Side chain changes in a minibinder against a Chloroflexota deacetylase

The binder covers a patch of short helical stretches and loops on a deacetylase from Chloroflexota, where exposed nonpolar side chains lie among acidic residues, arginines and accessible backbone groups. All structures and binding effects described here come from computation, not from experiment.

Target sequence: MNILAFFAHPDDETMLCGGTLALLARAGAQVHLLIATRGEGGENGDPPVCPREKLGEVRAEEMRCAAEKLGAASLRFLSYVDPLVGPDDTLYAFTEDEETLVSELIEVLQSVHAEALISHGSNGEYGHPAHRLCHRAARKAIERLGTRALLFYTIQAAHPEHPRPRLANPQDPAHLILDTRSVHEVKVAAALCHRTQHALFVRNTSRELGCPVTVPEVIRDWESLHRVYPAVTRLPVEDRLAILLKSTGCARDPDKP

Starting minibinder, 63 residues: MAERRRYELVFAGRIFAEISPEAVNVLALAERYARRFAYGHSLNPRLFRVRRNARGQWELVRR

Here is the predicted structure of the unmutated complex.
């Protein structure tokens, strides 16, 4: 099964759905990664791993490391440059030209013969404009292709048993709940590849607890997915992505024990 | 303090819960509270365990 995972920044693929991607790869899927930027506007580590002017190049190498750990079949970047964080920690999208982004996404979906697309949730996880832009582009790409053979799924879906509901998107009800414990070491290895981002990964938990924590300690072993397209209230038995994930023994429907 | 003493649950010197020593399975209850605490702070509870410490508290510690 050919799957395209489309995200705005290096690390999104791992932190948001790395367990899902690792399970799919282990089950024999061809997981293709498409990352819109090289994360040039992000952090460069604490202490710095590299000079700021080298950050895009370094994060591209980190992304290749993570893609290999996850078992991805390929990795491609678009040509967009991630903007710097603005005053008062204002976040920006990487382009105002949504039409070009949609056309580029369609071209990649066709070039890899994608049967499923996985991307950012409708809320952009924490409202990040670049994440929301990717989600809108994914919706428009699906609409223009007009085929029911292409599935579109989003990450961090909401369900009553969600271990940390504030991270879940309440507008995206879960259709699949994943226990990613069997691939947890793979997800941790991928997260460790993103060396420039380690300080970011641990910052909030360390502040909340008042003590240092490590990257492995903050990597989650549970994930959840929402099917955007074709729209459903419950997954049909013929959903090929659900069949593949359930074949791992690690995925279930939210209304089943 | 005899009849109303409670077991304190701690992580890195911070008390995060208290449980009755009269619970049917005190260890299982301590483990459940520790998992809830860990997930509530984005910690992976599989890298931790609970133990009794020298102060008689249930302490969440790294494995």
């Amino acid at each position: 099964m050919n799957i395209l995972a489309f995200f705005a920044h290096p690390d999104d693929e791992t932190m948001l759905c790395g367990g899902t991607l690792a399970l799919l790869a282990r089950a024999g899927a061809q997981v293709h990664l498409l990352i819109a930027t090289r994360g040039e506007g992000g952090e460069n580590g604490d202490p710095p791993v590299c000079p700021r002017e080298k950050l895009g190049e370094v994060r591209a190498e980190e992304m290749r490391c993570a893609a290999e750990k996850l078992g991805a079949a390929s990795l491609r970047f678009l040509s967009y440059v991630d903007p710097l964080v603005g005053p008062d920690d204002t976040l920006y999208a990487f382009t105002e030209d949504e039409e070009t982004l949609v056309s580029e996404l369609i071209e990649v979906l066709q070039s890899v013969h994608a049967e499923a697309l996985i991307s950012h949730g409708s809320n952009g996880e924490y409202g990040h404009p670049a994440h929301r832009l990717c989600h809108r582009a994914a919706r428009k790409a699906i609409e223009r292709l007009g085929t029911r053979a292409l599935l579109f799924y989003t990450i961090q879906a909401a369900h009553p048993e969600h271990p940390r509901p504030r991270l879940a998107n309440p507008q995206d009800p879960a259709h699949l709940i994943l226990d990613t414990r069997s691939v947890h070491e793979v997800k941790v290895a991928a997260a460790l590849c993103h060396r420039t981002q380690h300080a970011l990964f641990v910052r909030n938990t360390s502040r909340e607890l008042g003590c240092p924590v490590t990257v492995p300690e903050v990597i989650r072993d549970w994930e959840s997915l929402h099917r955007v397209y074709p729209a459903v209230t419950r997954l049909p038995v013929e959903d090929r992505l659900a069949i593949l994930l359930k074949s791992t023994g690690c995925a279930r429907d939210p209304d089943k024990p | 303090m005899a009849e109303r003493r409670r077991y304190e649950l701690v992580f890195a010197g911070r008390i995060f819960a208290e449980i009755s020593p009269e619970a049917v399975n005190v260890l299982a209850l301590a483990e459940r509270y520790a998992r809830r605490f860990a997930y509530g702070h984005s910690l992976n509870p599989r890298l931790f365990r609970v133990r009794r410490n020298a102060r008689g508290q249930w302490e969440l510690v790294r494995r």

At the start, binder F11, F37 and H41 gather around target L209, while binder Y39 lies against target P163 and W222. The loop after the binder's helix runs along target E217 through D221, and binder R62 forms a salt bridge with E217. Substitutions always refer to the binder, and each candidate is built on the running best and compared with it.

1. Y39K/L43P underperforms in silico, and the model cannot place it reliably. In the helix, Y39K removes a ring that touches target P163 and W222 and hydrogen bonds to D221. In the loop, L43P replaces the leucine resting on target V213 and E217 with a residue that restricts the backbone. Either could be responsible.

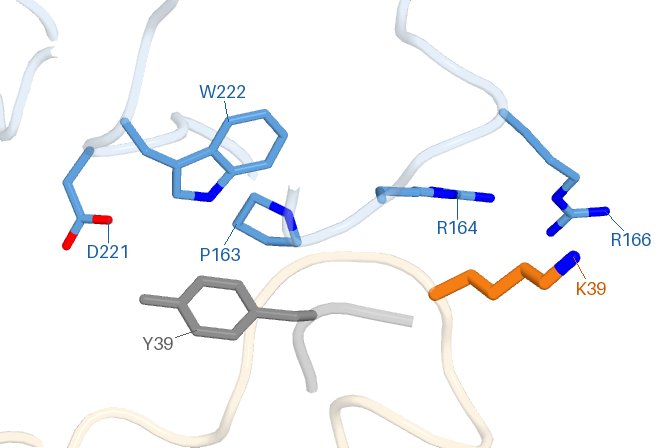
Y39K laid onto the earlier pose near target P163, D221 and W222, with the old side chain gray, the new one orange and target residues blue. The close-ups each come from a single predicted structure, whose polar contacts are dashed; the text follows the consensus of the predictions, so the two can differ.

2. Y39G/N44H/F48K/R62V is predicted to bind worse, with no dependable binding geometry. Besides deleting the tyrosine ring, it changes loop residue N44, which hydrogen bonds to target H184 and the backbone of E217 and I219. Strand residues F48 and R62, both partners of target E217, go too, so the cause cannot be narrowed down.

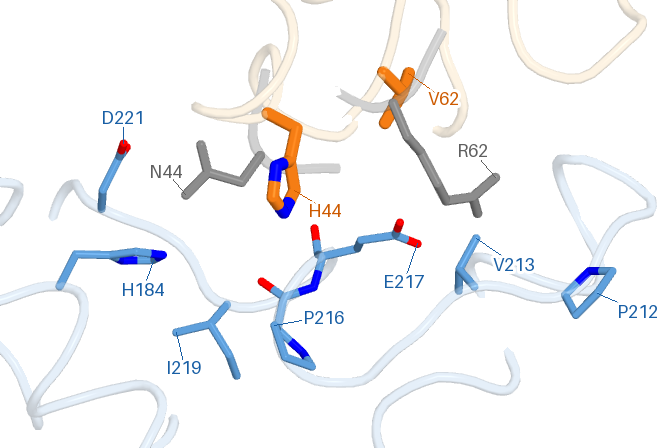
N44H and R62V laid onto the earlier pose, with target H184, P212, E217 and I219.

3. Y39N/S42G outperforms the starting design by a wide margin in silico and becomes the running best. N39 keeps the contact with target P163 but gives up W222 and D221. G42 loses the serine's hydrogen bond to target R164 and only grazes its surroundings. Lost contacts do not explain a gain, though smaller residues may let the end of the helix settle more comfortably.

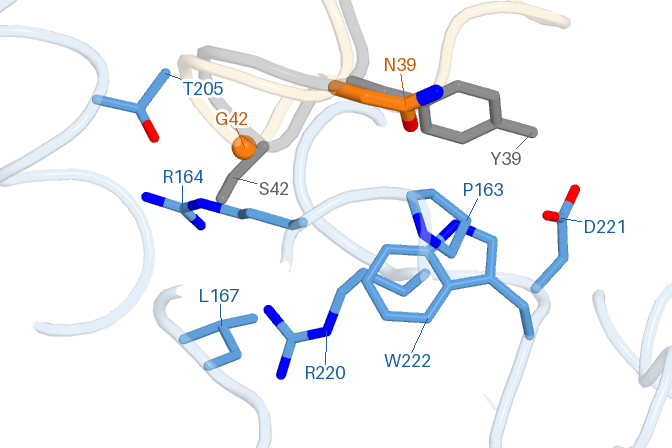
S42G and Y39N, with target P163, R164, T205, D221 and W222.

4. With F11M/A12R, the modelled interface deteriorates. Loop residue R12 stays against target C211 and adds a salt bridge to E217 and a hydrogen bond to the P212 backbone, a bond that binder R62 loses. On the first strand, M11 fails to keep the phenylalanine's contacts with target L209 and C211. That lost packing may outweigh the new polar contacts, and neither substitution is kept.

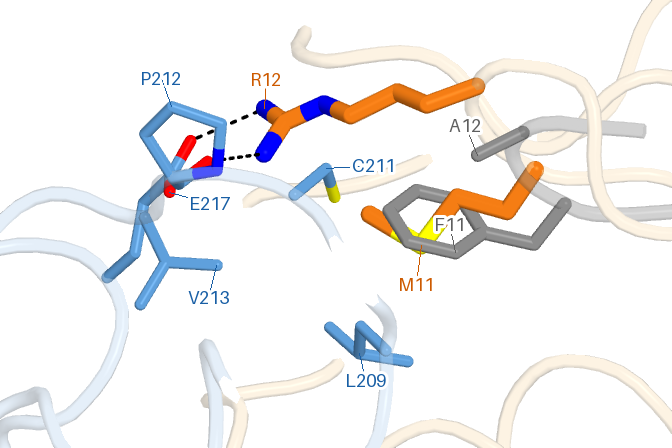
A12R and F11M, with target L209, C211, P212 and E217.

5. F11M/R14K/R46A/R62P is far less likely to bind, by the model, which finds no convincing placement. The phenylalanine goes along with the arginines that bond to the target's E208 backbone (R14), D221 (R46) and E217 (R62). Proline also lacks a backbone NH and may disturb the fourth strand.

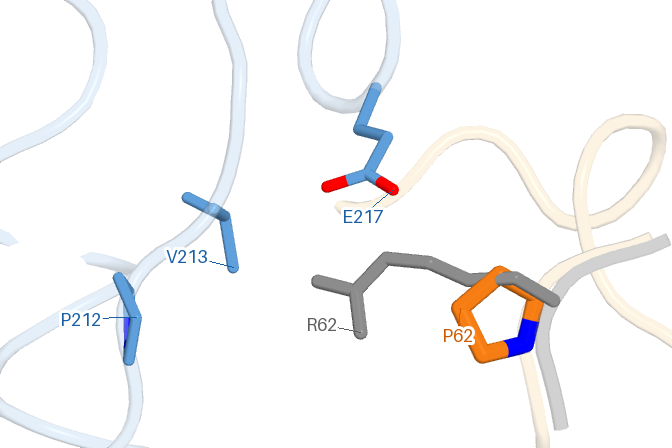
R62P, with target P212, V213 and E217.

6. F11R/G40S/N44F/R46E underperforms badly in silico, leaving the pose uncertain. R46E puts a negative charge where arginine pairs with target D221, and N44F removes an amide that bonds to target H184 and D221. F11R brings charge to the nonpolar contact with target L209. Each is a plausible mismatch, but none is tested alone.

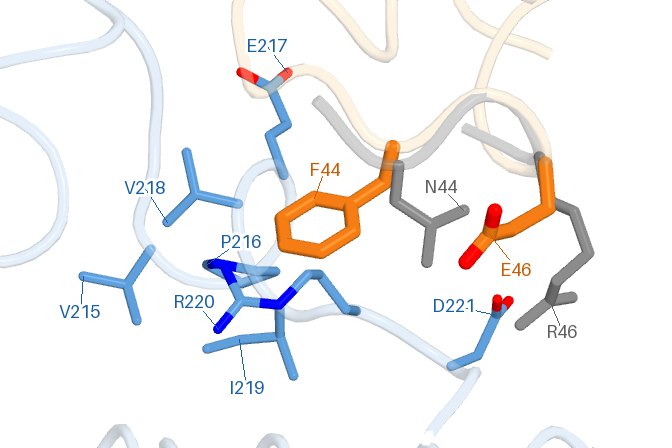
N44F and R46E laid onto the earlier pose, with target E217, I219, R220 and D221.

7. For G42Y/R62K, predicted binding is much worse and no reliable complex emerges. G42 sits close to target R164, T205, E217 and V218, where a tyrosine ring may not fit. Lysine retains the charge at binder position 62, but may not reach both target E217 and the P212 backbone as arginine does.

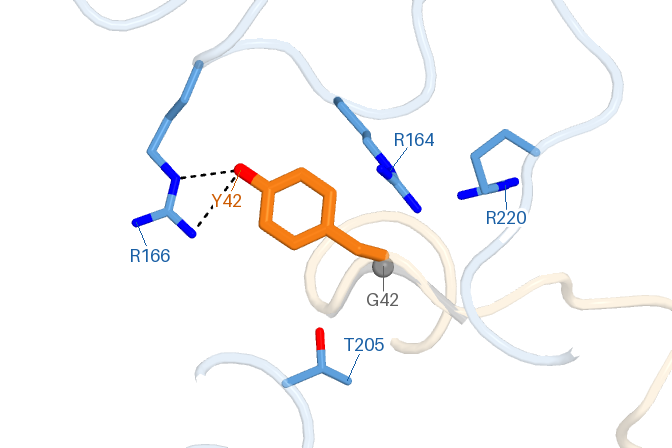
G42Y, with target R164, R166, T205 and R220.

8. N39S/H41N/R46L/R62K makes the modelled interface deteriorate sharply, to the point that new contacts cannot be trusted. Leucine cannot reproduce the R46 salt bridge with target D221, and asparagine offers less surface than H41 for covering target L209. The changes beside target P163 and E217 may contribute as well.

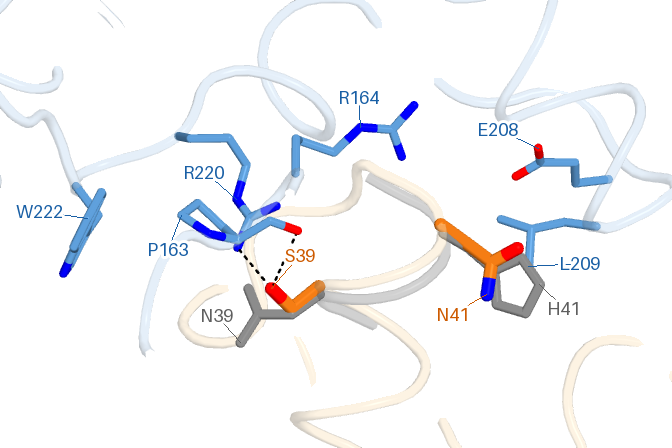
H41N and N39S, with target P163, R164, E208 and L209.

9. A12R/V24P/H41V/R46N is predicted to bind far better, and all of it carries into the new running best. R12 again engages target E217 and the P212 backbone, this time with binder F11 still on target L209. V41 trades a hydrogen bond to target E208 for packing against it, while keeping its contacts with T205 and L209. N46 holds target D221 by a hydrogen bond in place of a salt bridge, and P24 has no lasting target contact. Binder N39 and L43 also gain hydrogen bonds to target R220. The credit belongs to the set, though it suggests that F11M was the liability in candidate 4.

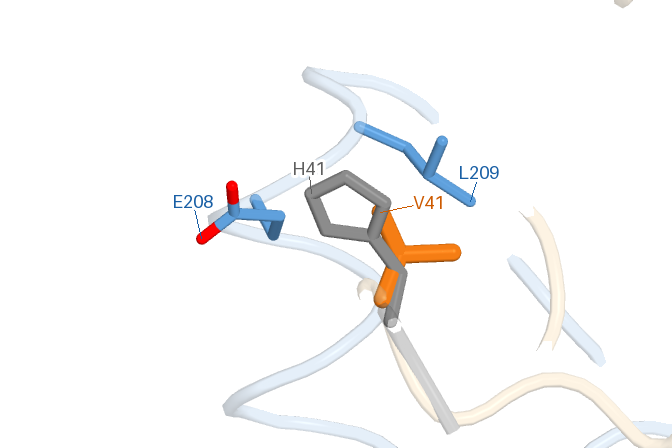
H41V, with target E208 and L209.

10. By the model, F11L/G40R/N44Q/L47E is much less likely to bind and has no well-defined pose. L47E places a carboxylate where leucine meets target E217, and G40R adds positive charge near target R164 and R166, so repulsion is plausible at both. The longer Q44 may also misalign the loop's hydrogen bonds to target I219 and D221.

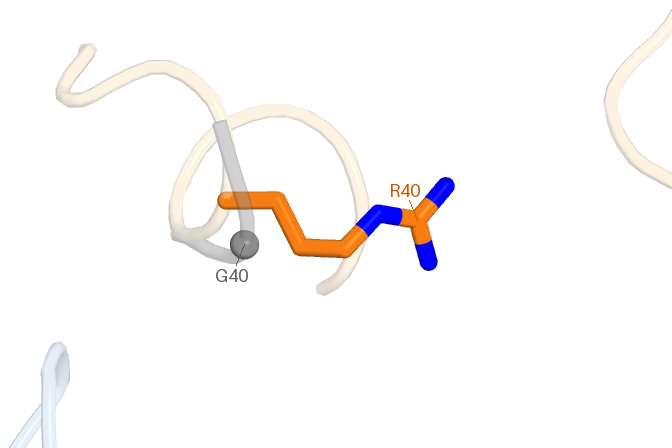
G40R laid onto the earlier pose, with no target residue near enough to draw.

11. R12V/N39D/L43F/R62Y heavily underperforms in silico, and its position on the target is unresolved. Both binder arginines that pair with target E217 disappear, which may leave that acid covered without a countercharge. A bulkier ring also replaces L43 among target T205, L209, V213 and E217.

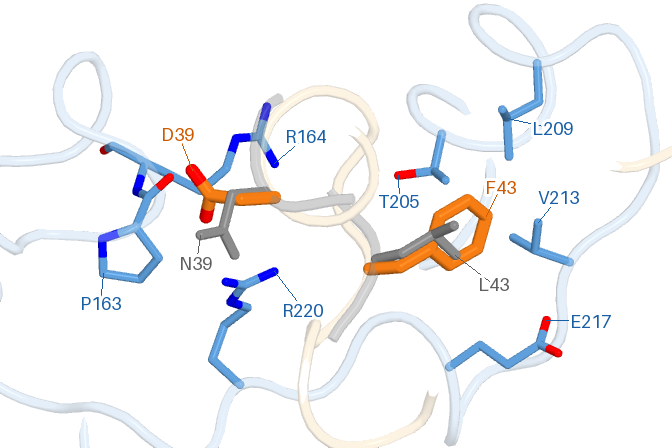
L43F and N39D laid onto the earlier pose, with target P163, L209, V213, E217 and R220.

12. Predicted binding is far worse with R14Y/L47F. On the second strand, R14 donates hydrogen bonds to the backbone of target E208 and L209, at the end of a helix, whereas Y14 merely brushes L209. F47 shifts from target E217 to H184 and P216, and binder L43 loses target L209. The new ring contacts apparently do not compensate.

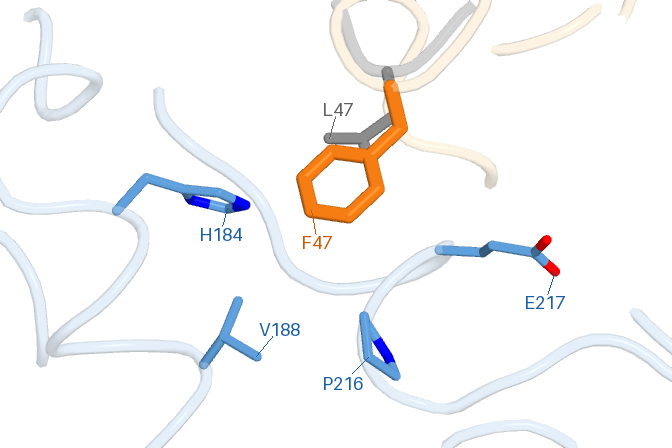
L47F, with target H184, V188, P216 and E217.

13. R14Q/G40D/P45I/L47F causes a large deterioration in the modelled interface. The shorter Q14 loses the bonds to the target backbone, and F47 again moves to target H184 and P216. The D40 backbone gains a hydrogen bond to target R166, but I45 finds no consistent partner, and binder N39 and L43 let go of target R220. The overlap with candidate 12 casts suspicion on losing R14, L47 or both.

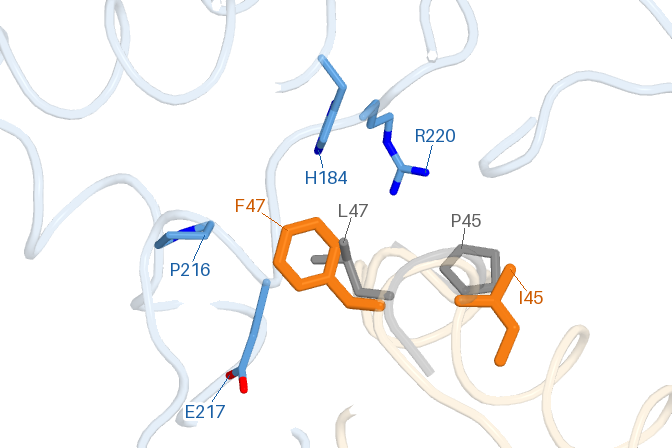
L47F and P45I, with target H184, P216, E217 and R220.

14. F11W/R14T/N39S/L43F is predicted to bind much worse. W11 and F43 keep their predecessors' packing partners, but T14 falls out of contact and the hydrogen bonds from binder positions 39 and 43 to target R220 vanish. Binder R12, although unchanged, loses target P212 and E217. Nonpolar coverage alone seems insufficient here.

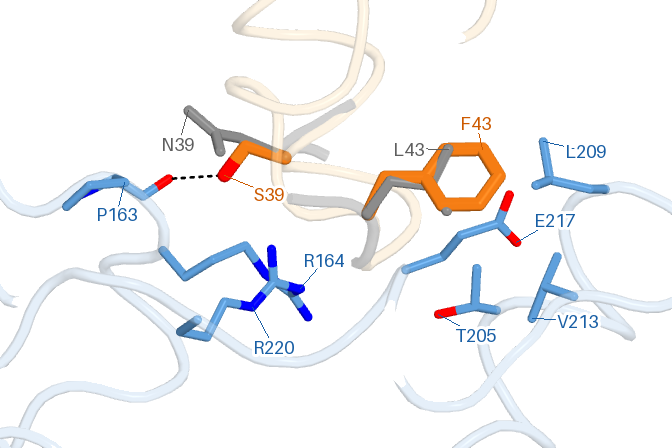
L43F and N39S, with target P163, T205, L209, V213 and R220.

15. I15V/N25D performs about the same as the running best in silico and is not adopted. Neither the binder's strand position 15 nor its loop position 25 has a persistent target contact before or after, which fits the neutral result.

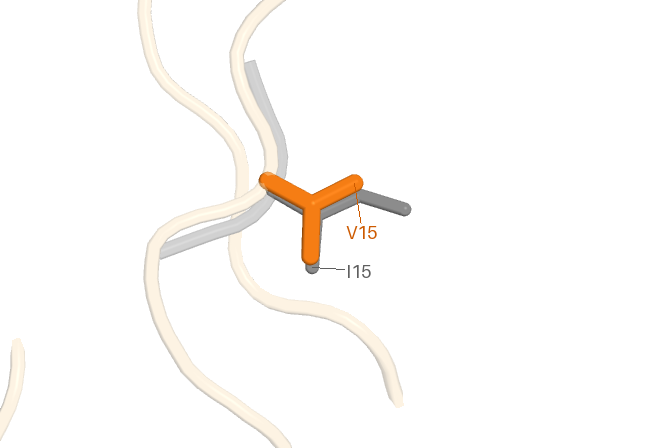
I15V, with no target residue near enough to draw.

16. R12Q/V41T is less likely to bind, by the model. Q12 still touches target C211 but loses the E217 salt bridge and the P212 backbone bond. T41, similar in shape to valine, keeps the same partners. This points toward the lost arginine, although a hydroxyl beside target L209 could carry its own cost.

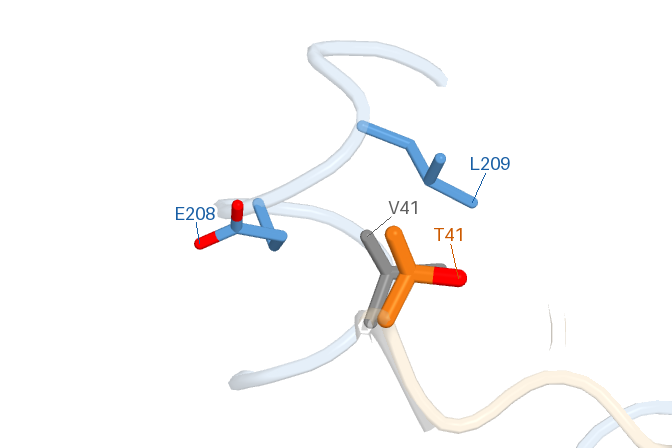
V41T, with target E208 and L209.

17. In silico, V26L/G42S underperforms. Binder helix position 26 stays off the interface, while S42 recovers its original hydrogen bond to target R164. An added bond is no guarantee of improvement: together with candidates 3 and 7, this suggests that position 42 benefits from glycine's small size or backbone freedom. An effect of L26 on the fold remains possible.

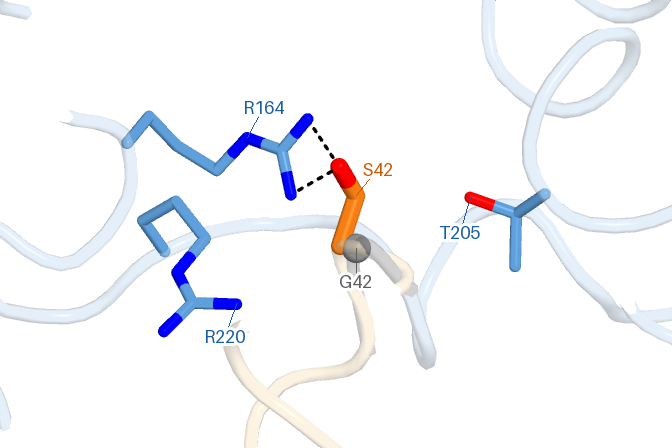
G42S, with target R164, T205 and R220.

18. The modelled interface deteriorates greatly with N39D/L43M. D39 keeps target P163 and R164 and turns the hydrogen bond with R220 into a salt bridge. M43 retains target L209 and the backbone bond to R220, but loses T205, V213 and E217. Branched leucine probably fills this space better, though the aspartate cannot be cleared of blame.

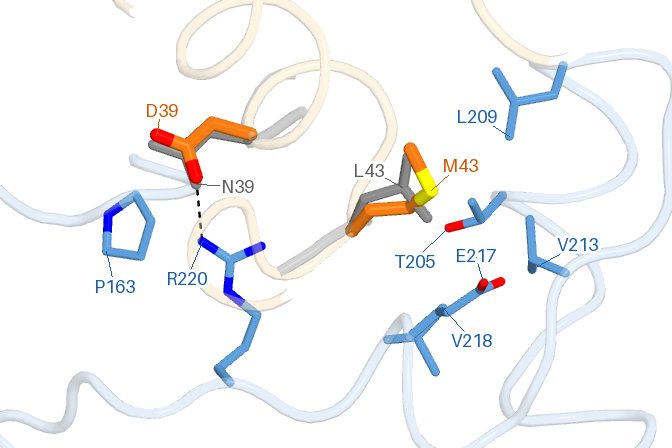
L43M and N39D, with target P163, T205, L209, V213, E217 and R220.

The best design overall is candidate 9, which carries A12R/V24P/Y39N/H41V/S42G/R46N relative to the start. It is predicted to bind far better than the starting design, and its interface is modelled with confidence.

Final sequence: MAERRRYELVFRGRIFAEISPEAPNVLALAERYARRFANGVGLNPNLFRVRRNARGQWELVRR

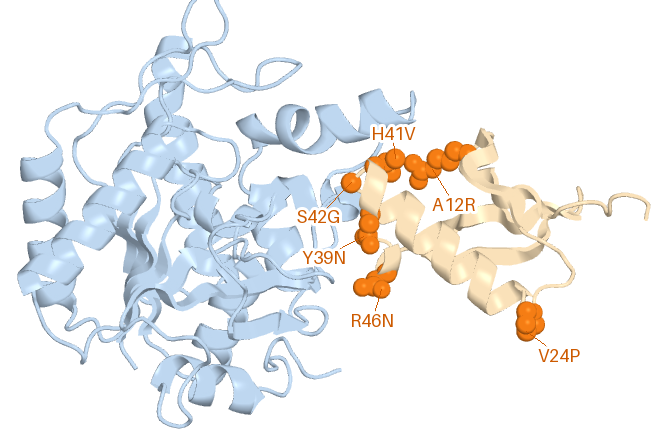
The final complex, with the target pale blue, the binder pale orange and side chains that differ from the start as orange spheres.

The predictions favor a binder that covers target L209 with well-fitted nonpolar side chains: aromatic F11 and F37, compact V41, and L43, which also reaches target T205 and V213. Around that patch they favor arginines, with binder R12 and R62 pairing with target E217 and R14 bonding to the backbone of target E208 and L209. Binder L47 and F48 also rest against target E217. Short, neutral amides suit the neighboring target loop, with binder N39 bonding to R220, N44 to D221 and the nearby backbone, and N46 to D221. Glycine is the preferred residue at binder position 42.

The predictions disfavor removing the arginines at binder positions 12, 14 and 62, adding bulk at 42, replacing F11, L43, N44 or L47, and placing acids beside target E217 or D221. Because every candidate changes several residues at once, these preferences are inferences from combinations, and each would need a single substitution to confirm it.